Substitutions in a helical minibinder against a Streptomyces peptide beta-hydroxylase

The most distinctive residue of this site is a tyrosine: it stands on a helix of the target, an aromatic ring among smaller greasy residues, with acidic and basic side chains close by. The target is an aKG-HExxH-type peptide beta-hydroxylase from Streptomyces, and the sequence used may be one domain of it. The binder is a 64-residue minibinder of three helices joined by loops. Structures and outcomes alike are computed by a model rather than measured, and whether any of these designs binds in reality is unknown.

The target sequence is: MAWLRAADAERAAEVAARTRSLVPLERAPRVPGPRGPHTPNSVTGRAAPGAVLCVPPEDVPAFAALLVHEIQHSKLAVLFDAMPLYRRGGTARHRVAWRADPRPVHAVLQGTYAHLGLADLWHRVALRDDLAPSARNTARARREGYREQVGAALALLRETGELTPEGTAFSRGMAHHHAALGNGVRKVYY

The starting binder sequence is: MKLTKKQKEKLIEEIHSILMFAKDPKTGKYLTAEERKKALKELLDKYGDAAKFVENLIKRELRF

Backbone model:
């Protein structure tokens, strides 16, 4: 959390608020099923090298990014409940960089928003004066990788025909944010 | 009150910027916690009942 606070104070506050809400849920057993709540290999609340929730010190930024990604999904899910961003009954499937299988438009919206949040996080890291040059270069490279993935997904959203007027407006907002992360350089061809 | 098409698009832009990314929709500058809280209050005042759902977003996601 300290690393995330230094990089992105507002996202850190959101993660802290959500973590306080989720700490009891993270300690709760998984919903009972064929495997039960005492599943071997559970990573919940346990430190393990290379695990999603427990990482070596060099993976602390990756863990923070994972938490930001999860919070972004939760925020957009609540917005979906409040207003429809896509038309029901759509059958289009879209291939995005972060999944092997083609995705429905609502999953493209969710993934695009979450990955834009990652690109924004690494942009903020790249702007920090107090980091070593190699750490800032790593952050820029991560930002550009996520920016490229988001840019491709935004092109799909522009062409899909399955967005509501509200979904189109939201996607346009994401496109403007995405362009701003490119340091004002002319748009990549999409 | 019922929003026009233009007002609805503006509301979505403000939600994206302020609520989803903690940014000023006009300048693009990142907001402090107090600036964001003030901006969200102004959004609720500006849109009235049409932005009622934003209060639920704030309670569920931001806990101000």
């Amino acid at each position: 959390m300290a690393w995330l606070r230094a990089a992105d104070a507002e996202r850190a506050a959101e993660v802290a608020a959500r973590t306080r809400s989720l700490v009891p849920l993270e300690r709760a057993p998984r919903v009972p099923g064929p495997r039960g709540p005492h599943t071997p290999n559970s990573v919940t609340g346990r430190a393990a090298p290379g695990a999603v929730l427990c990482v070596p010190p060099e993976d602390v930024p990756a863990f923070a990014a994972l938490l930001v990604h999860e919070i972004q999904h939760s925020k957009l899910a609540v917005l979906f409940d409040a207003m429809p961003l896509y038309r029901r009954g759509g059958t289009a499937r879209h291939r995005v960089a972060w999944r092997a299988d083609p995705r429905p438009v609502h999953a493209v919206l969710q993934g695009t928003y979450a990955h834009l949040g990652l690109a924004d996080l690494w942009h903020r890291v790249a702007l920090r004066d107090d980091l070593a040059p190699s750490a800032r270069n790593t952050a820029r490279a991560r930002r550009e990788g996520y920016r490229e993935q988001v840019g491709a997904a935004l092109a799909l959203l522009r062409e899909t025909g399955e967005l509501t007027p509200e979904g189109t407006a939201f996607s346009r907002g994401m496109a403007h944010h995405h362009a701003a992360l490119g340091n004002g350089v002319r748009k990549v061809y999409y | 009150m019922k929003l026009t098409k233009k007002q609805k698009e503006k509301l979505i832009e403000e939600i994206h910027s302020i609520l989803m990314f903690a940014k000023d929709p006009k300048t693009g500058k990142y907001l402090t916690a107090e600036e964001r809280k003030k901006a969200l209050k102004e959004l609720l005042d500006k849109y009235g009942d049409a932005a009622k759902f934003v209060e639920n977003l704030i309670k569920r996601e931001l806990r101000f």

The tyrosine is Y113 of the target. In the starting model, the binder's F21 packs on it from the loop after helix 1. Around this contact, helix 1 of the binder lies along target residues such as M83, E166 and F170, helix 2 faces the acidic residues E10 and E14, and helix 3 covers V78, L79 and A82. Each design below alters the incumbent, the best binder so far, and is compared with it.

The first design carries L31->Y, in the loop before helix 2. L31Y against the target: no effect is predicted, and the incumbent stays as it was. L31 makes only slight contact with the target's E10, and Y31 does the same. The added ring and hydroxyl probably find nothing new to hold at this edge of the interface.

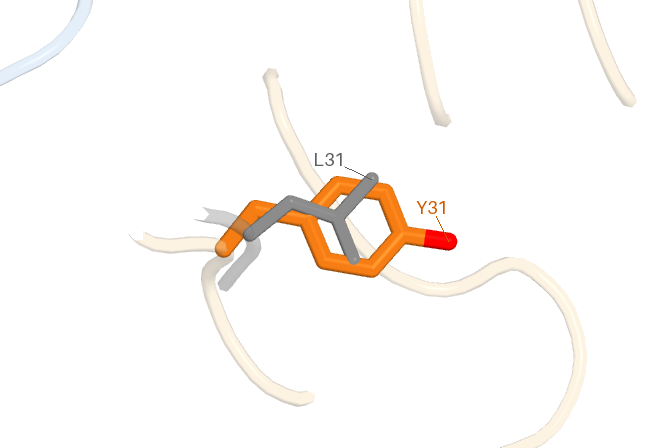
Close-up of L31->Y, with the old side chain in gray and the new one in orange; no target residue, which would be blue, is close enough to be drawn. Here and below, any dashes link polar atoms that lie close in one sampled model; only those that persist from model to model count as bonds in the text.

The next design pairs two changes in helix 3, F53->R/L57->P. Predicted binding to the target, given this pair, drops, and the incumbent is kept. In the incumbent, F53 packs on the target's A82 and M83, and L57 on V78 and L79. The model finds no reliable placement for the variant, so its new contacts cannot be read. A charged arginine and a helix-breaking proline both seem poorly suited to a greasy patch, but the pair does not show which does the harm.

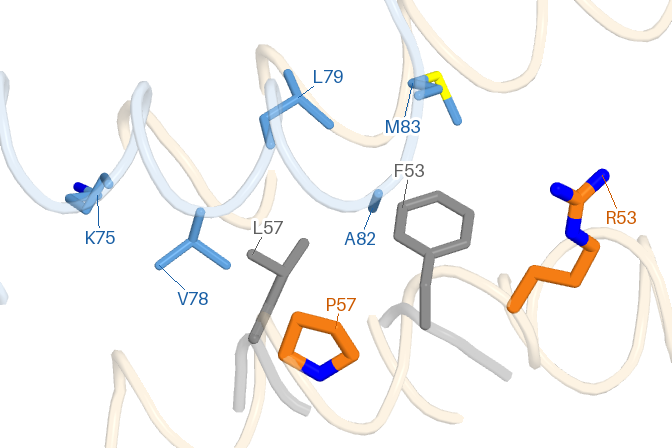
Close-up of F53->R/L57->P, with target residues K75, V78, L79, A82 and M83.

Two glycines follow, K8->G in helix 1 and A33->G in helix 2. The binder with K8G/A33G is a weaker predicted hit than the incumbent, which is retained. K8 packs on the target's E166 and forms a salt bridge with it, while the backbone of A33 hydrogen-bonds to E10. The variant has no dependable pose. Glycine offers E166 no charge and tends to loosen a helix, which may account for the loss, though the two positions cannot be separated.

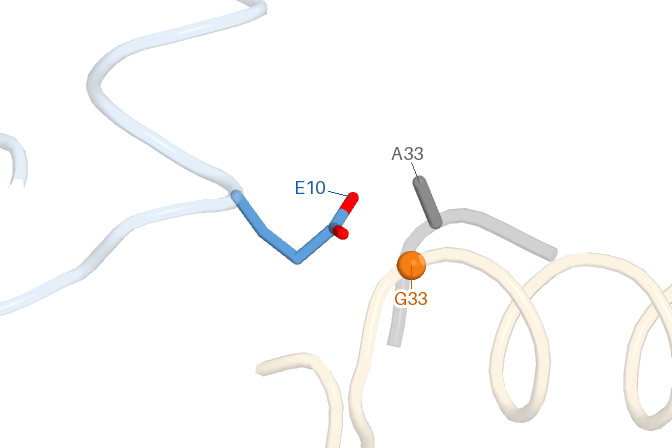
Close-up of A33->G, with target residue E10.

The loop after helix 1 is altered next, with F21->Y/A22->V. Predicted affinity following this pair turns out lower, and neither change is carried forward. F21 packs on the target's R11, Y113, L116, G117 and H177, and its backbone hydrogen-bonds to R124; A22 packs on E10. The variant's pose is too uncertain to show what replaces these contacts. The tyrosine's polar hydroxyl may sit badly where phenylalanine packs, and valine adds bulk beside E10; either could contribute.

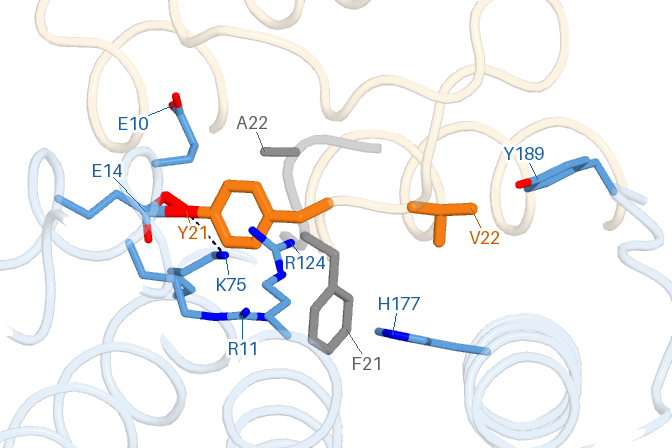
Close-up of F21->Y/A22->V, with target residues E10, R11, E14, K75, R124, H177 and Y189.

Another design combines I12->Y in helix 1 with L57->M in helix 3. By the model's estimate, I12Y/L57M renders the binder less sticky toward the target, and the incumbent stands. I12 packs on the target's M83, E166, A169 and F170, and L57 on V78 and L79. No confident arrangement emerges for the variant. Methionine remains greasy, whereas tyrosine is much larger than isoleucine and may crowd its pocket; this remains a guess, since the two changes come together.

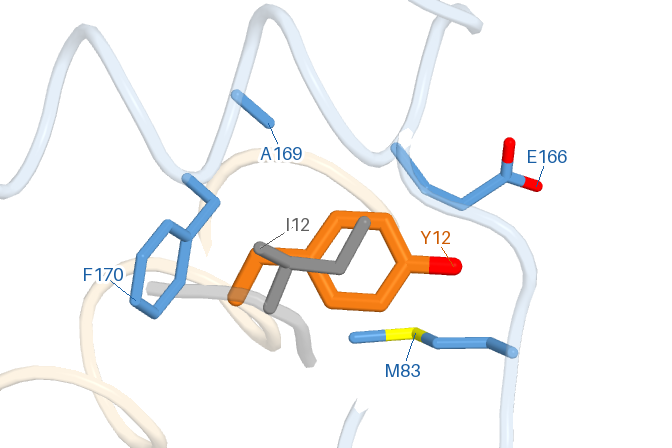
Close-up of I12->Y, with target residues M83, E166, A169 and F170.

The next pair places charges at two alanines, A22->D in the loop and A33->K in helix 2. The binder with A22D/A33K should bind the target far more avidly than the incumbent, by prediction, and it becomes the new incumbent. D22 gives up the packing on the target's E10 and lies near E14, a like charge that explains no gain. K33 keeps the backbone hydrogen bond to E10, and its positive charge may suit this acidic neighborhood. The pose also shifts: H16 now packs on L79, M83 and A169, while K8 loses its salt bridge with E166 and I12 its packing on A169 and F170. These contacts do not account for so large a gain, and the credit cannot be divided.

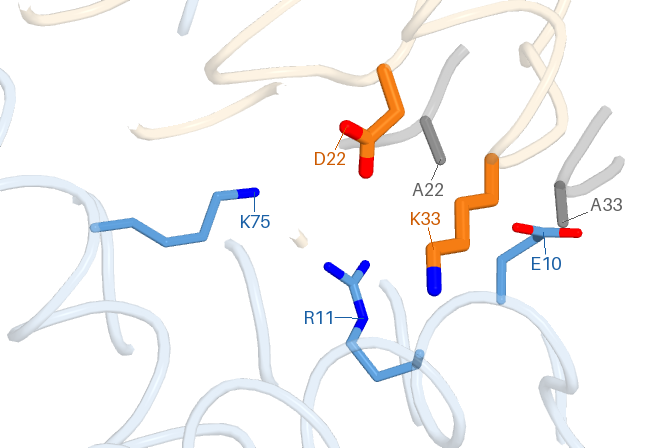
Close-up of A22->D/A33->K, with target residues E10, R11 and K75.

With D22 and K33 in place, the next design returns to the loop with F21->M. F21M against the target: strongly unfavorable, as predicted, so the incumbent remains. In the shifted pose, F21 packs on the target's Y113, F170, G173, M174 and H177. The model cannot place the methionine variant with confidence. Methionine is greasy but has no aromatic ring, and that may be what this pocket misses.

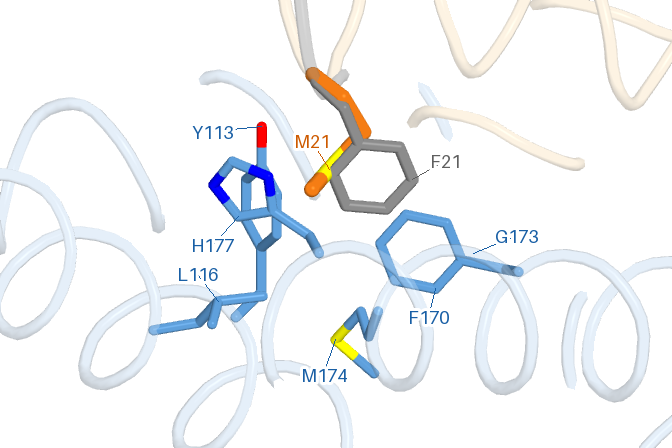
Close-up of F21->M, the variant laid onto the earlier design's pose, with target residues Y113, L116, F170, G173, M174 and H177.

At the binder's far end, the change is F64->E. Predicted binding of this binder to the target drops steeply, and F64 is kept. F64 packs on the target's A17 and R18, whereas E64 holds no steady contact, not even with the basic R18. Elsewhere K8 regains its packing and salt bridge with E166, and E9 packs on A169, but H16 leaves L79, M83 and A169. The likeliest reason is that a charged, polar side chain cannot replace the greasy contact of the phenylalanine.

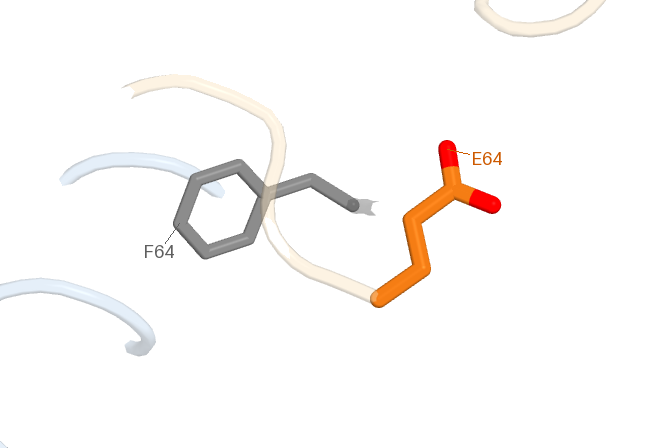
Close-up of F64->E, the old binder laid onto the new pose; no target residue is close enough to be drawn.

In helix 1, the next design has L19->E. The binder with L19E is a far weaker predicted hit than the incumbent, which is unchanged. The only listed contact of L19 is a hydrogen bond from its backbone to the target's K75, and the variant has no trustworthy pose. The contacts therefore do not explain the size of the loss. Perhaps the leucine packs inside the binder itself, where a charge would be costly.

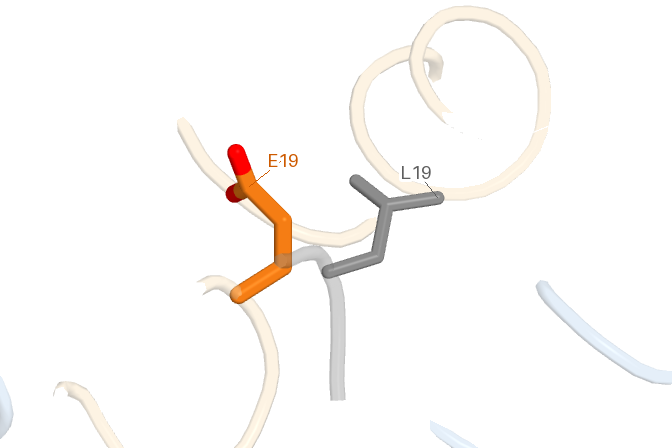
Close-up of L19->E; no target residue is close enough to be drawn.

The loop before helix 2 is tested again with Y30->E. Predicted affinity following Y30E turns out much lower, and the tyrosine stays. Y30 hydrogen-bonds to the target's D120 and packs on R124 and H177. E30 keeps no steady contact, and the binder settles in a different pose. Glutamate probably suffers from sharing its negative charge with D120.

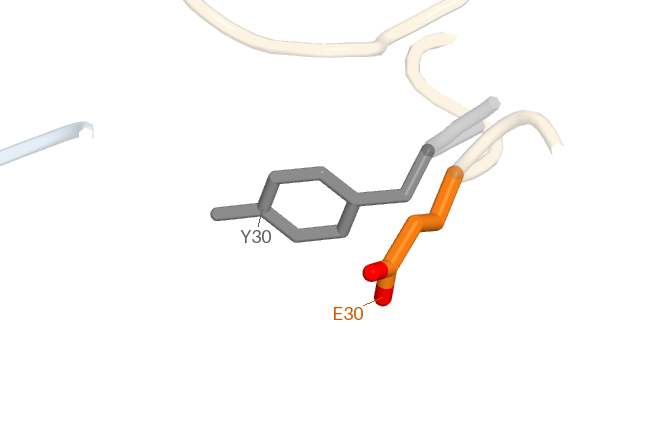
Close-up of Y30->E, the old binder laid onto the new pose; no target residue is close enough to be drawn.

Position 21 changes once more, now paired with helix 3, in F21->I/E61->W. In the model's ranking, this pair renders the binder far less sticky toward the target, and it is not adopted. F21 packs on the target's Y113, F170, G173, M174 and H177, and E61 forms a salt bridge with R18. The variant's pose is unresolved. Isoleucine lacks the ring of phenylalanine and tryptophan lacks the charge that meets R18, so either loss may matter.

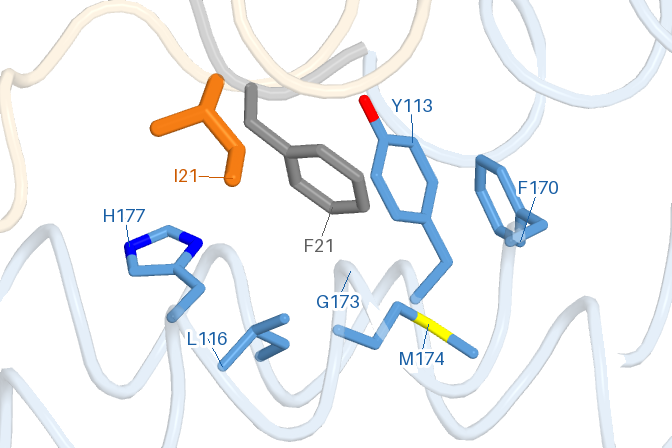
Close-up of F21->I, with target residues Y113, L116, F170, G173, M174 and H177.

A larger aromatic residue follows at the same position, F21->W, together with T32->R in the nearby loop. The binder with F21W/T32R should bind the target far less avidly than the incumbent, by prediction, and the incumbent holds. W21 still packs on Y113 and H177 and adds L116, G117 and D120, but it loses F170, G173 and M174. Position 32 only grazes E10 before and after. K8 regains its salt bridge with E166, I12 packs on A169, and H16 trades L79, M83 and A169 for G173. Tryptophan is probably too bulky to sit as phenylalanine does, although arginine's part is not isolated.

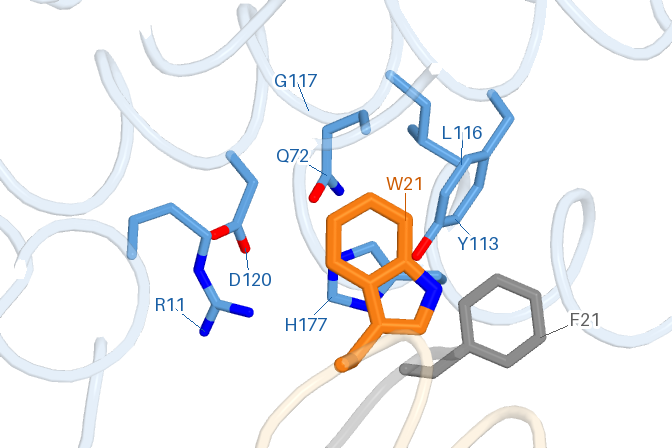
Close-up of F21->W, with target residues R11, Q72, Y113, L116, G117, D120 and H177.

Near the end of helix 1, the change is M20->V. M20V against the target: strongly unfavorable, again as predicted, and the methionine is retained. M20 packs on the target's K75, L76, L79, Y113 and F170, and its backbone hydrogen-bonds to Y113. No firm pose is found for V20. Valine is greasy too, but shorter, and probably cannot reach as much of this surface.

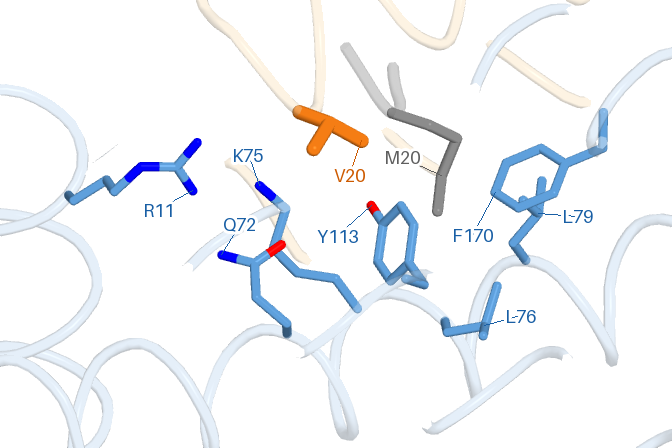
Close-up of M20->V, with target residues R11, Q72, K75, L76, L79, Y113 and F170.

A subtler change in helix 3 is E61->D. Predicted binding of this binder to the target drops, plainly though less steeply, and E61 stays. The glutamate's salt bridge with the target's R18 gives way to packing on V78. F21 gains L116 and Y30 gains H123, while F64 loses A17. Aspartate carries the same charge on a shorter side chain, which may no longer reach R18.

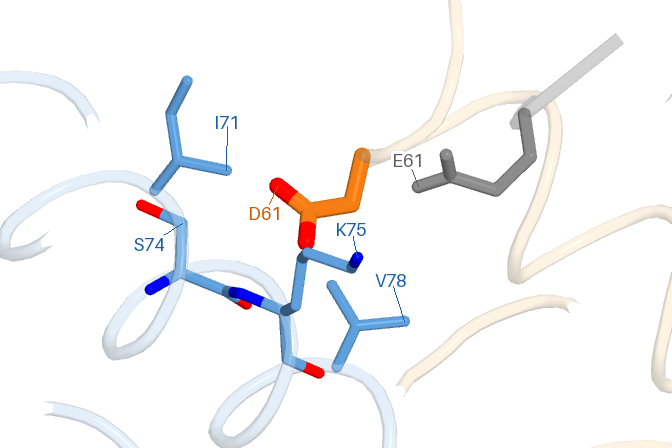
Close-up of E61->D, the old binder laid onto the new pose, with target residues I71, S74, K75 and V78.

The next pair is K33->E in helix 2 and F53->A in helix 3. The binder with K33E/F53A is a far weaker predicted hit than the incumbent, which is kept. The backbone of K33 hydrogen-bonds to the target's E10, and F53 now touches A82 and M83 only lightly. The variant yields no confident pose. A negative charge facing E10 is the likelier fault, but alanine also removes a large greasy side chain, and the pair leaves the matter open.

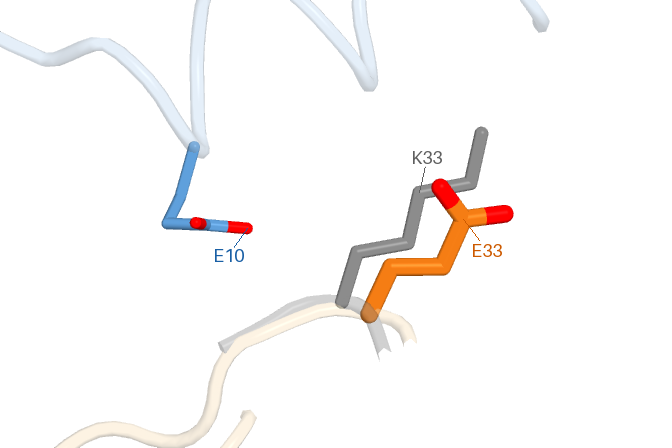
Close-up of K33->E, the variant laid onto the earlier design's pose, with target residue E10.

In helix 3, R60->K exchanges one basic residue for another. Predicted affinity following R60K turns out higher, a plain gain, and the design becomes the new incumbent. Locally this is unexpected: R60 packs on the target's V78 and forms a salt bridge with D81, whereas K60 holds no steady contact. The pose shifts, however. K8 recovers its salt bridge with E166, and I12 its packing on A169 and F170, while H16 leaves L79, M83 and A169. The regained contacts of helix 1 may offset the local loss, but they do not prove the cause.

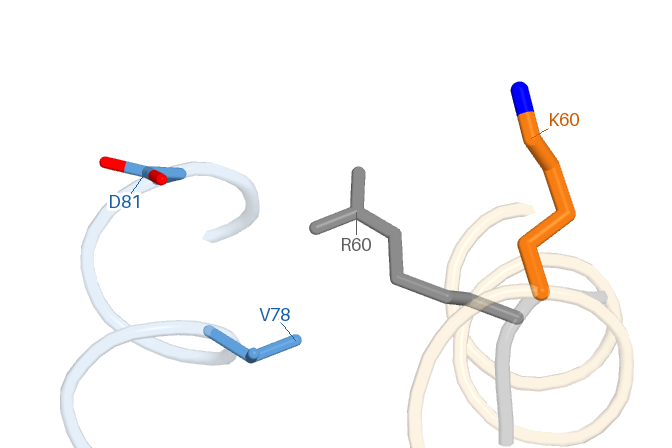
Close-up of R60->K, with target residues V78 and D81.

This incumbent, the starting binder with A22D, A33K and R60K, is the best design overall, and it is predicted to be far better than the start. In its model, D22 forms salt bridges with the target's R11 and R124, despite the like charges of D8 and D120 nearby.

The best binder sequence is: MKLTKKQKEKLIEEIHSILMFDKDPKTGKYLTKEERKKALKELLDKYGDAAKFVENLIKKELRF

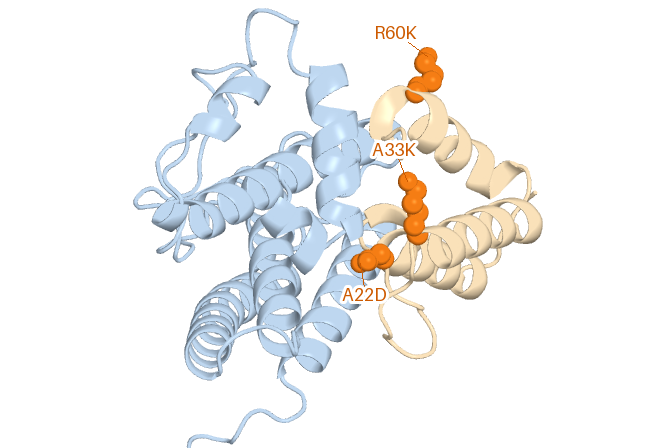
The whole final complex, with the target in pale blue, the binder in pale orange, and the side chains that differ from the start as orange spheres.

Taken together, the predictions favor a binder that meets Y113 and its surroundings with a phenylalanine at position 21. Tyrosine, methionine, isoleucine and tryptophan all do worse there, though only methionine is tried alone. They also favor a long, greasy methionine at 20, a tyrosine at 30 beside D120, and a greasy residue at 64; glutamate is best avoided at 30 and 64, and at 19 as well. Position 61 wants an acid long enough to reach R18. Helix 3 appears to need greasy residues at 53 and 57, and helix 1 a fitted isoleucine at 12 and a lysine at 8 facing E166, but these four are tested only in pairs. Near E10 and E14, lysine at 33 looks better than glycine or glutamate, and aspartate at 22 is favored in its company, with their shares unresolved. Lysine is preferred to arginine at 60, for reasons the contacts leave unclear.